Interviewer: The target is an ArsR family transcriptional regulator from Halobacteria: MEQNDLTDVDNAILDELRGGRATKGALVDWTGYSRNSVYNRLEVLEAAGHVTCVHDGTRLFELRDDPRDE

The starting minibinder is: SNHYESLEDGLEALKDAAEEAEKKGRDVDELVEVTEVVIERALKRGKSILDDFLEDVEEDVKDDADLKKFVDELKDLIAYVKAN

Co-folded model of the target and the binder:
């Protein structure tokens, strides 16, 4: 997906994942956005290939490709 | 409260419990690896990830008796990290 398709929630999630892997719950706590917003955008970012769940049982996410990079 | 003198001791205890689970046919090697990553992130960014992580692990394993000792050891490790 293109950089101008990103929401503020997307930018916050990507910023946290640049610092390392994080669970869904941690992303909610650290970004300060609502659970529904963070979960929705994680699903979109994952489907687009920008983030990946590296362990489904613990819902741990990792940055694959930041769409904001050149 | 916790039973360890260092983080390294706690990680070793978790790996020992993982070996016991493996003897019962439960493969938790990936979960040990993920635990190490989560602890590192907790120390660098914020320890709230530890509570979220433990909750997810407990939901994933549910009441599997063969994993009880591993989960108990994980709880002790997380308590140690939160206290130190």
């Amino acid at each position: 997906m293109e950089q101008n398709d990103l929401t503020d929630v997307d930018n916050a999630i990507l910023d946290e994942l640049r610092g390392g892997r994080a669970t869904k719950g941690a992303l909610v706590d650290w970004t300060g956005y609502s659970r529904n917003s963070v979960y929705n955008r994680l699903e979109v970012l994952e489907a687009a290939g920008h983030v990946t769940c590296v362990h489904d049982g613990t819902r741990l996410f990792e940055l694959r490709d930041d769409p904001r990079d050149e | 409260s916790n039973h360890y003198e260092s983080l390294e001791d706690g990680l070793e205890a978790l790996k020992d419990a993982a070996e016991e689970a493996e003897k019962k046919g439960r493969d938790v090697d990936e979960l040990v690896e993920v635990t190490e990553v989560v602890i590192e992130r907790a120390l660098k960014r914020g320890k709230s990830i530890l509570d979220d992580f433990l909750e997810d692990v407990e939901e994933d394993v549910k009441d599997d008796a063969d994993l009880k000792k591993f989960v108990d050891e994980l709880k002790d490790l997380i308590a140690y990290v939160k206290a130190n």

Designer: Every structure and binding outcome here is a computer prediction, not a measurement.

Interviewer: The first candidate makes V34S, I49K and D60N in the binder. On the target, Val34 touches His55 and Leu60; Ile49 touches Thr23, Ala26 and Trp30; Asp60 touches Gly57. Do these mutations damage binding?

Designer: They don't; predicted binding improves, and this becomes the reference. The binder shifts, Ser34 and Asn60 hydrogen-bond to target Thr58 and the Gly57 backbone respectively, and Lys49 forms a salt bridge with target Asp29. That charge pairing may help, though no mutation is isolated.

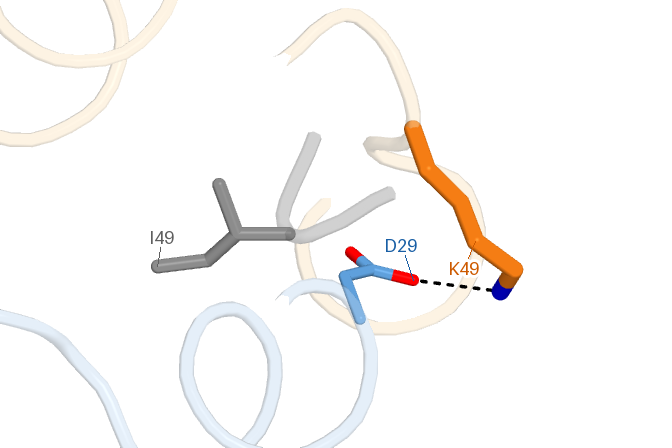
I49K beside target Asp29, with the old side chain gray, the new one orange and target residues blue. Only one of the repeated predictions is pictured each time, with dashes for its possible hydrogen bonds; some don't hold up in repeat predictions, and the text doesn't count them.

Interviewer: Binder Asp52 now pairs with target Arg35. If we make D52E with the reversions S34V and K49I, do we lose affinity?

Designer: Yes, predicted affinity falls sharply. The binder moves, Ile49 rests against target Ala26 and Trp30, and Glu52 lies near the like-charged target Asp29. Losing the salt bridges from positions 49 and 52 may be responsible.

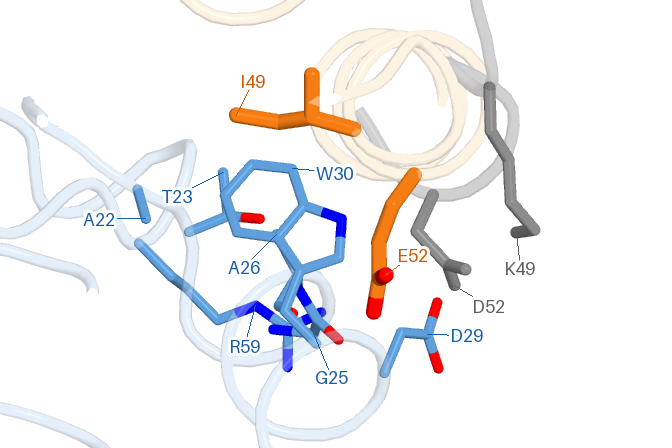
D52E and K49I near target Ala26, Asp29 and Trp30.

Interviewer: Characterise K49I and D52E, replacing those same salt-bridging residues, with K69A, which has no steady target contact.

Designer: Very unfavourable: modelled binding suffers. Ile49 meets target Ala22, Ala26 and Trp30, and Glu52 meets target Thr23 and Gly25. Keeping Ser34 is no rescue, which casts suspicion on the shared mutations.

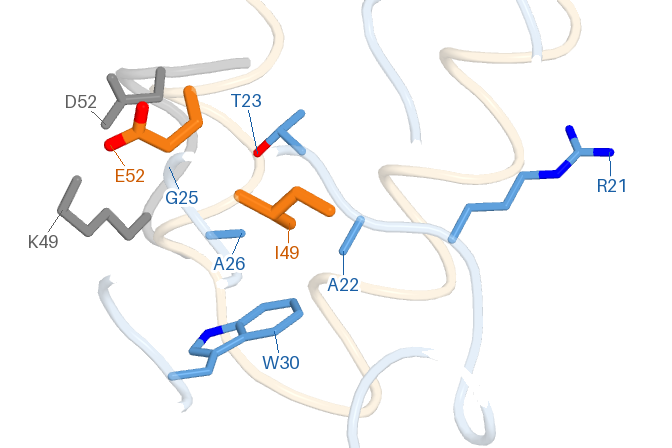
D52E and K49I near target Thr23, Gly25 and Trp30.

Interviewer: Assess whether E33H, V37D and D56S damage binding. Glu33 and Val37 contact target Arg21, while Asp56 bonds to target Gly25, Arg35 and Tyr39.

Designer: They do; predicted binding suffers badly, and no reliable complex emerges. Removing two acids that pair with target arginines is a plausible cause.

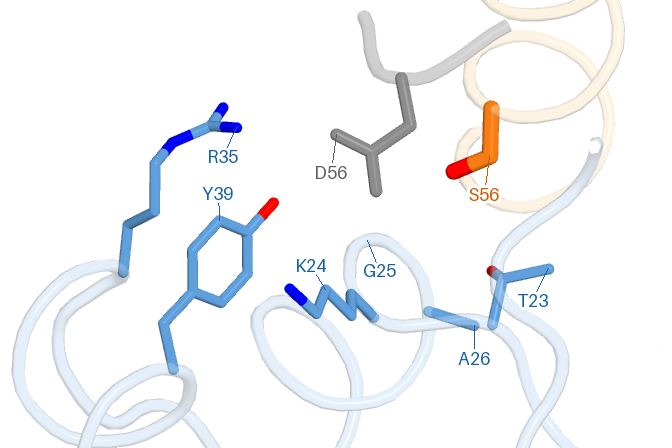
D56S near target Gly25, Arg35 and Tyr39.

Interviewer: Do R41K, F53W and E55K cost affinity? Arg41 bonds to target Glu16, Gly20 and Arg21, Phe53 touches target Thr23 and Ala26, and Glu55 pairs with target Arg35.

Designer: Yes, computed affinity drops steeply, leaving the binder's placement uncertain. Lysine probably cannot reproduce arginine's spread of hydrogen bonds, and Lys55 may repel target Arg35.

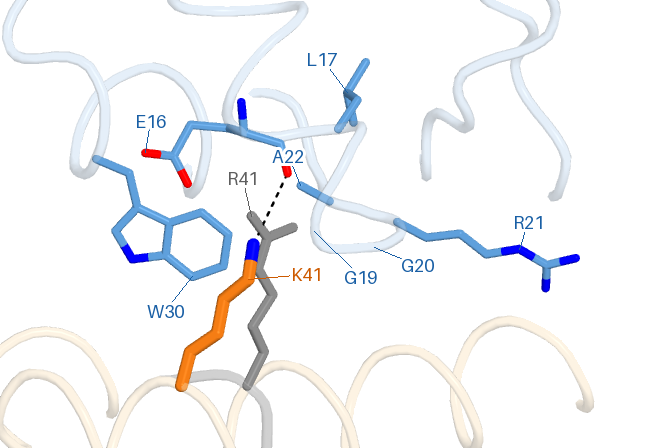
R41K near target Glu16, Gly20 and Arg21.

Interviewer: What is the effect of D51R, D52R and E55W? Asp51's backbone bonds to target Asp29, and the other two pair with target Arg35.

Designer: Strongly unfavourable: predicted binding suffers, with no trustworthy arrangement to inspect. Trading three acids for two arginines and a tryptophan likely suits target Arg35 poorly.

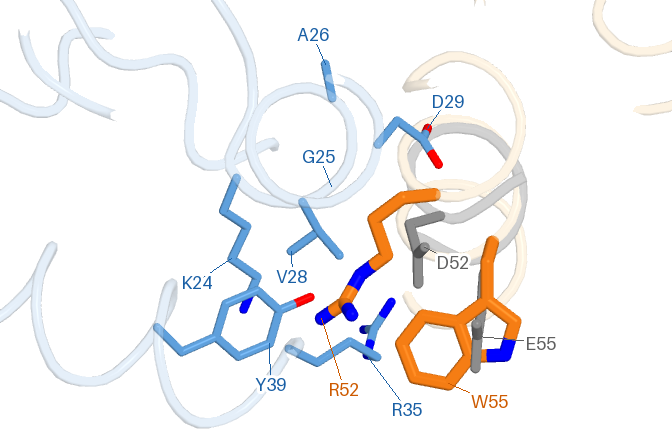
D52R and E55W near target Asp29 and Arg35, overlaid on the reference pose.

Interviewer: Do S34A, R45N and K49I damage binding? Ser34 bonds to target Thr58 and Lys49 to target Asp29; Arg45 currently has no steady partner.

Designer: They do; modelled binding suffers greatly. The new contacts are uncertain, but neither alanine nor isoleucine can supply those polar side-chain bonds, which may explain it.

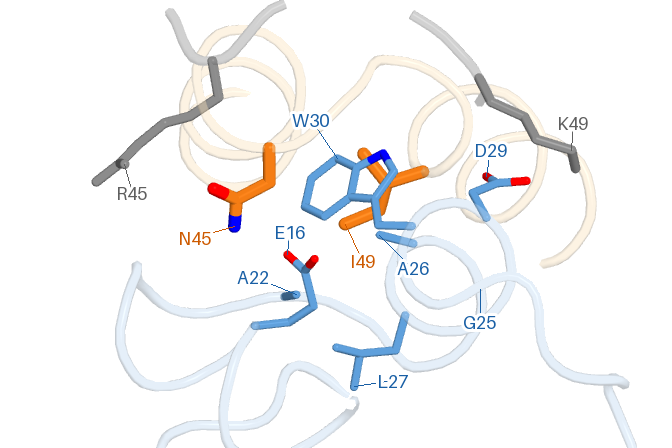
K49I and R45N near target Glu16, Asp29 and Trp30, overlaid on the reference pose.

Interviewer: If we make E30K, K49I and K75E, do we lose affinity? Glu30 contacts target His55 and Gly57, Lys49 pairs with target Asp29, and Lys75 lacks a steady contact.

Designer: Yes, predicted affinity falls. In a shifted pose, Lys30 keeps target His55 but loses Gly57, and Ile49 again settles against target Ala26 and Trp30. That nonpolar contact seems a poor substitute for lysine's interactions.

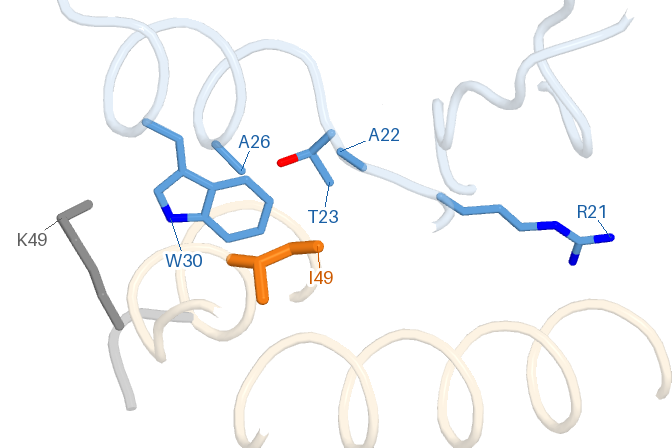
K49I near target Ala22, Ala26 and Trp30.

Interviewer: Characterise E33Q with S34K. Glu33 bonds to target Arg21 and His55, and Ser34 sits against target Thr58 and Leu60.

Designer: Very unfavourable: computed binding suffers, and the binder finds no convincing position. Glutamine gives up a charge pair, and lysine may be too long for position 34.

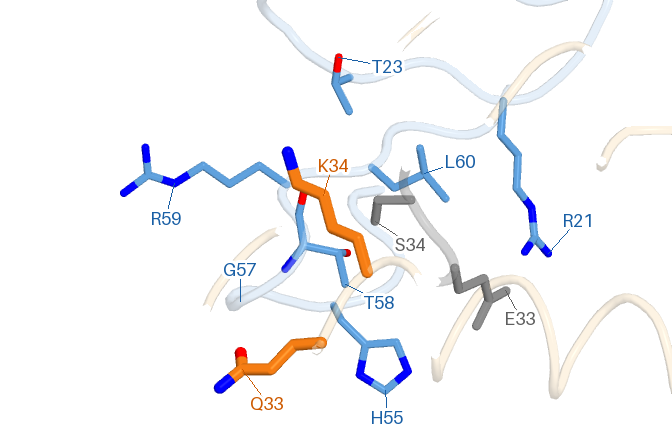
S34K and E33Q near target Arg21, His55, Thr58 and Leu60.

Interviewer: Assess whether S34V, D52E and N60D damage binding. The outgoing residues bond to target Thr58, Arg35 and Gly57, respectively.

Designer: They don't; predicted binding improves, making this the reference. The binder shifts: Val34 lies against target His55, Thr58 and Leu60, Glu52 pairs with target Arg59, and Asp60 only grazes the surface. Lys49 gains contact with target Gly25 and Ala26. The second candidate differs only in having Ile49 and Asn60, so Lys49, Asp60 or both appear to matter.

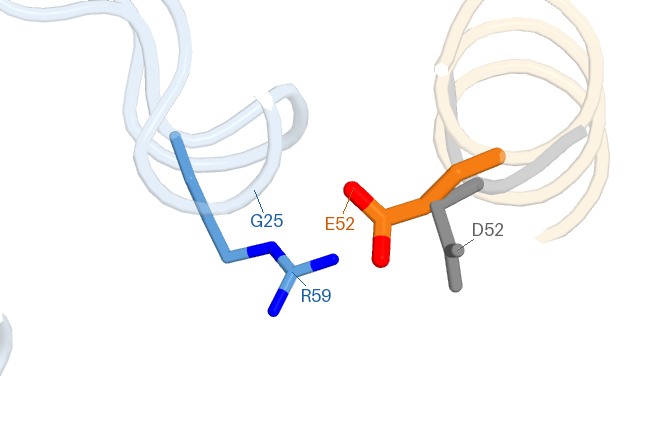
D52E near target Gly25 and Arg59.

Interviewer: Val37 touches target Arg21, and Ser48, in the binder's loop, hydrogen-bonds to target Asp29. Do we lose affinity with V37Y and S48H?

Designer: Yes, expected affinity falls a long way. Tyr37 adds a hydrogen bond to the target's Arg21 backbone, but the binder moves, His48 has no steady partner, and Lys49 leaves target Gly25 and Ala26. The loop's losses probably outweigh the gain.

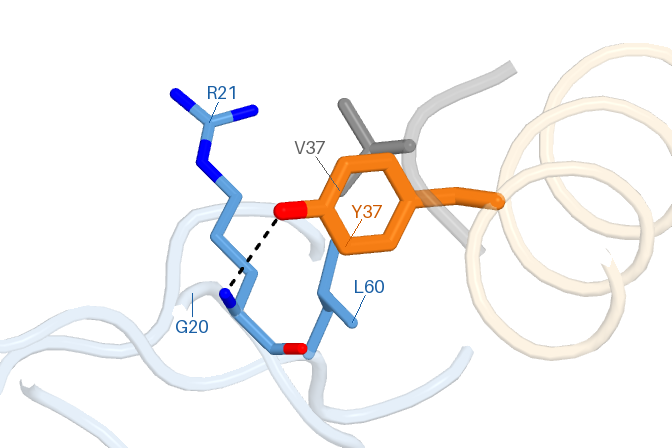
V37Y near target Gly20, Arg21 and Leu60.

Interviewer: Characterise T35I and V37I, both in the binder's second helix. Thr35 has no steady target contact, while Val37 touches target Arg21.

Designer: Favourable: predicted binding improves, and this is the new reference. Ile37 still touches target Arg21, and Ile35 gains no partner. The contacts don't explain the gain; snugger packing or a steadier helix is possible.

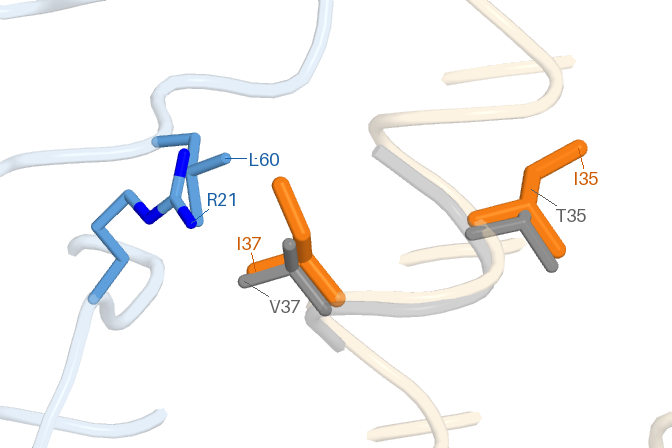
V37I and T35I, shown with target Arg21 and Leu60.

Interviewer: Do L31I and D56N damage binding? Leu31 skims target His55 and Thr58, and Asp56 forms a salt bridge with target Arg59.

Designer: They do; modelled binding suffers severely. Ile31 makes the same faint contacts, but target Arg59 loses its salt bridges to both binder positions 52 and 56. The missing charge is the likelier cause.

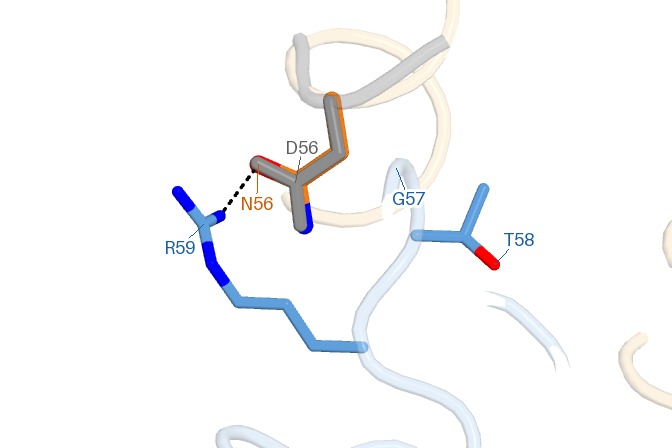
D56N near target Gly57, Thr58 and Arg59.

Interviewer: If we make R41M and G46A, do we lose affinity? Arg41 pairs with target Glu16 and bonds to the target's backbone, while Gly46 brushes target Trp30.

Designer: Yes, predicted affinity plunges, with no dependable complex. Methionine cannot replace arginine's polar bonds, and alanine may strain the loop.

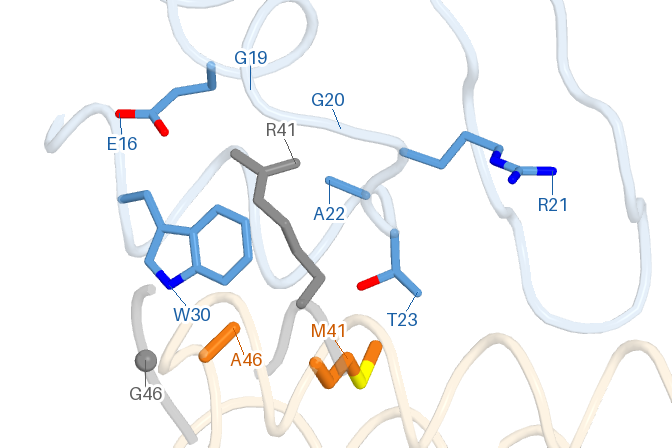
R41M and G46A near target Glu16, Gly20 and Trp30, overlaid on the reference pose.

Interviewer: Characterise I37D, K49I and D56Y. On the target, Ile37 touches Arg21, Lys49 lies along Gly25, Ala26 and Asp29, and Asp56 pairs with Arg59.

Designer: Strongly unfavourable: computed binding suffers. Asp37 gains a salt bridge to target Arg21, Ile49 reaches target Trp30, and Tyr56 leans on target Thr23, Thr58 and Arg59. However, that last arginine again loses both acidic partners, which may outweigh the additions.

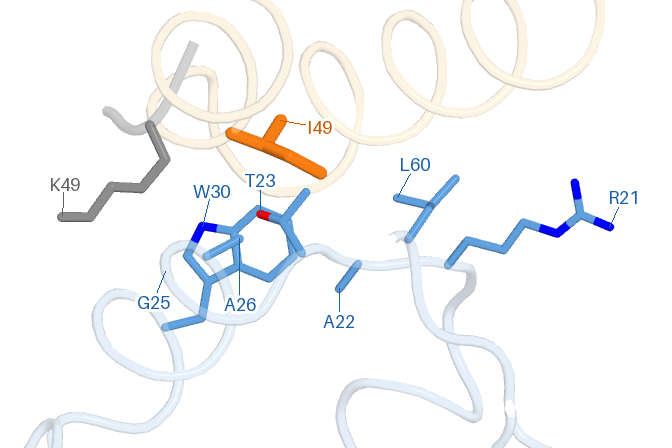
K49I near target Ala22, Thr23, Ala26 and Trp30.

Interviewer: Assess whether E30Y, V34M and R45H damage binding. Glu30 and Val34 both touch target His55, and Arg45 now bonds to target Glu16 and Trp30.

Designer: They do; predicted binding suffers heavily, and the placement is unresolved. Larger side chains may crowd target His55, and histidine probably forfeits the salt bridge to target Glu16.

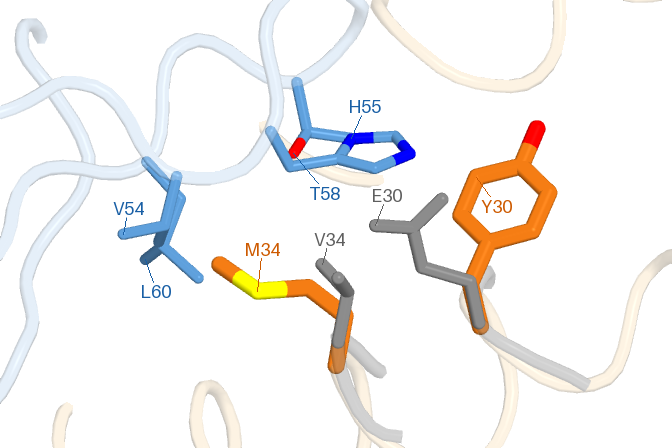
V34M and E30Y near target His55, Thr58 and Leu60, overlaid on the reference pose.

Interviewer: Which design is best overall?

Designer: The twelfth candidate, carrying T35I, V37I, I49K and D52E, has a confidently modelled interface and is predicted to bind far better than the start: SNHYESLEDGLEALKDAAEEAEKKGRDVDELVEVIEIVIERALKRGKSKLDEFLEDVEEDVKDDADLKKFVDELKDLIAYVKAN

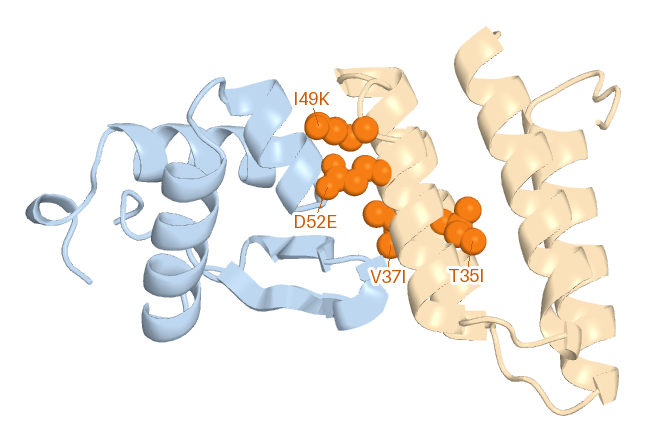
The final complex, with the target pale blue, the binder pale orange and side chains that differ from the start as orange spheres.

Interviewer: What does this target want from a binder?

Designer: Mutations come in groups, so individual roles are inferred. On the binder's second helix, the predictions favour Arg41 and Arg45 facing target Glu16 and Trp30, a compact Val34 against target His55, Thr58 and Leu60, and a nonpolar Ile37 against target Arg21. In the loop, they favour a small, polar Ser48 and a long, positive Lys49 beside target Asp29. On the third helix, they favour acids: Glu52 pairs with target Arg35 and Arg59, and Asp56 shares the latter.

They disfavour candidates that replace Arg41, return isoleucine to position 49, put long side chains at 34, or remove the negative charge at 56.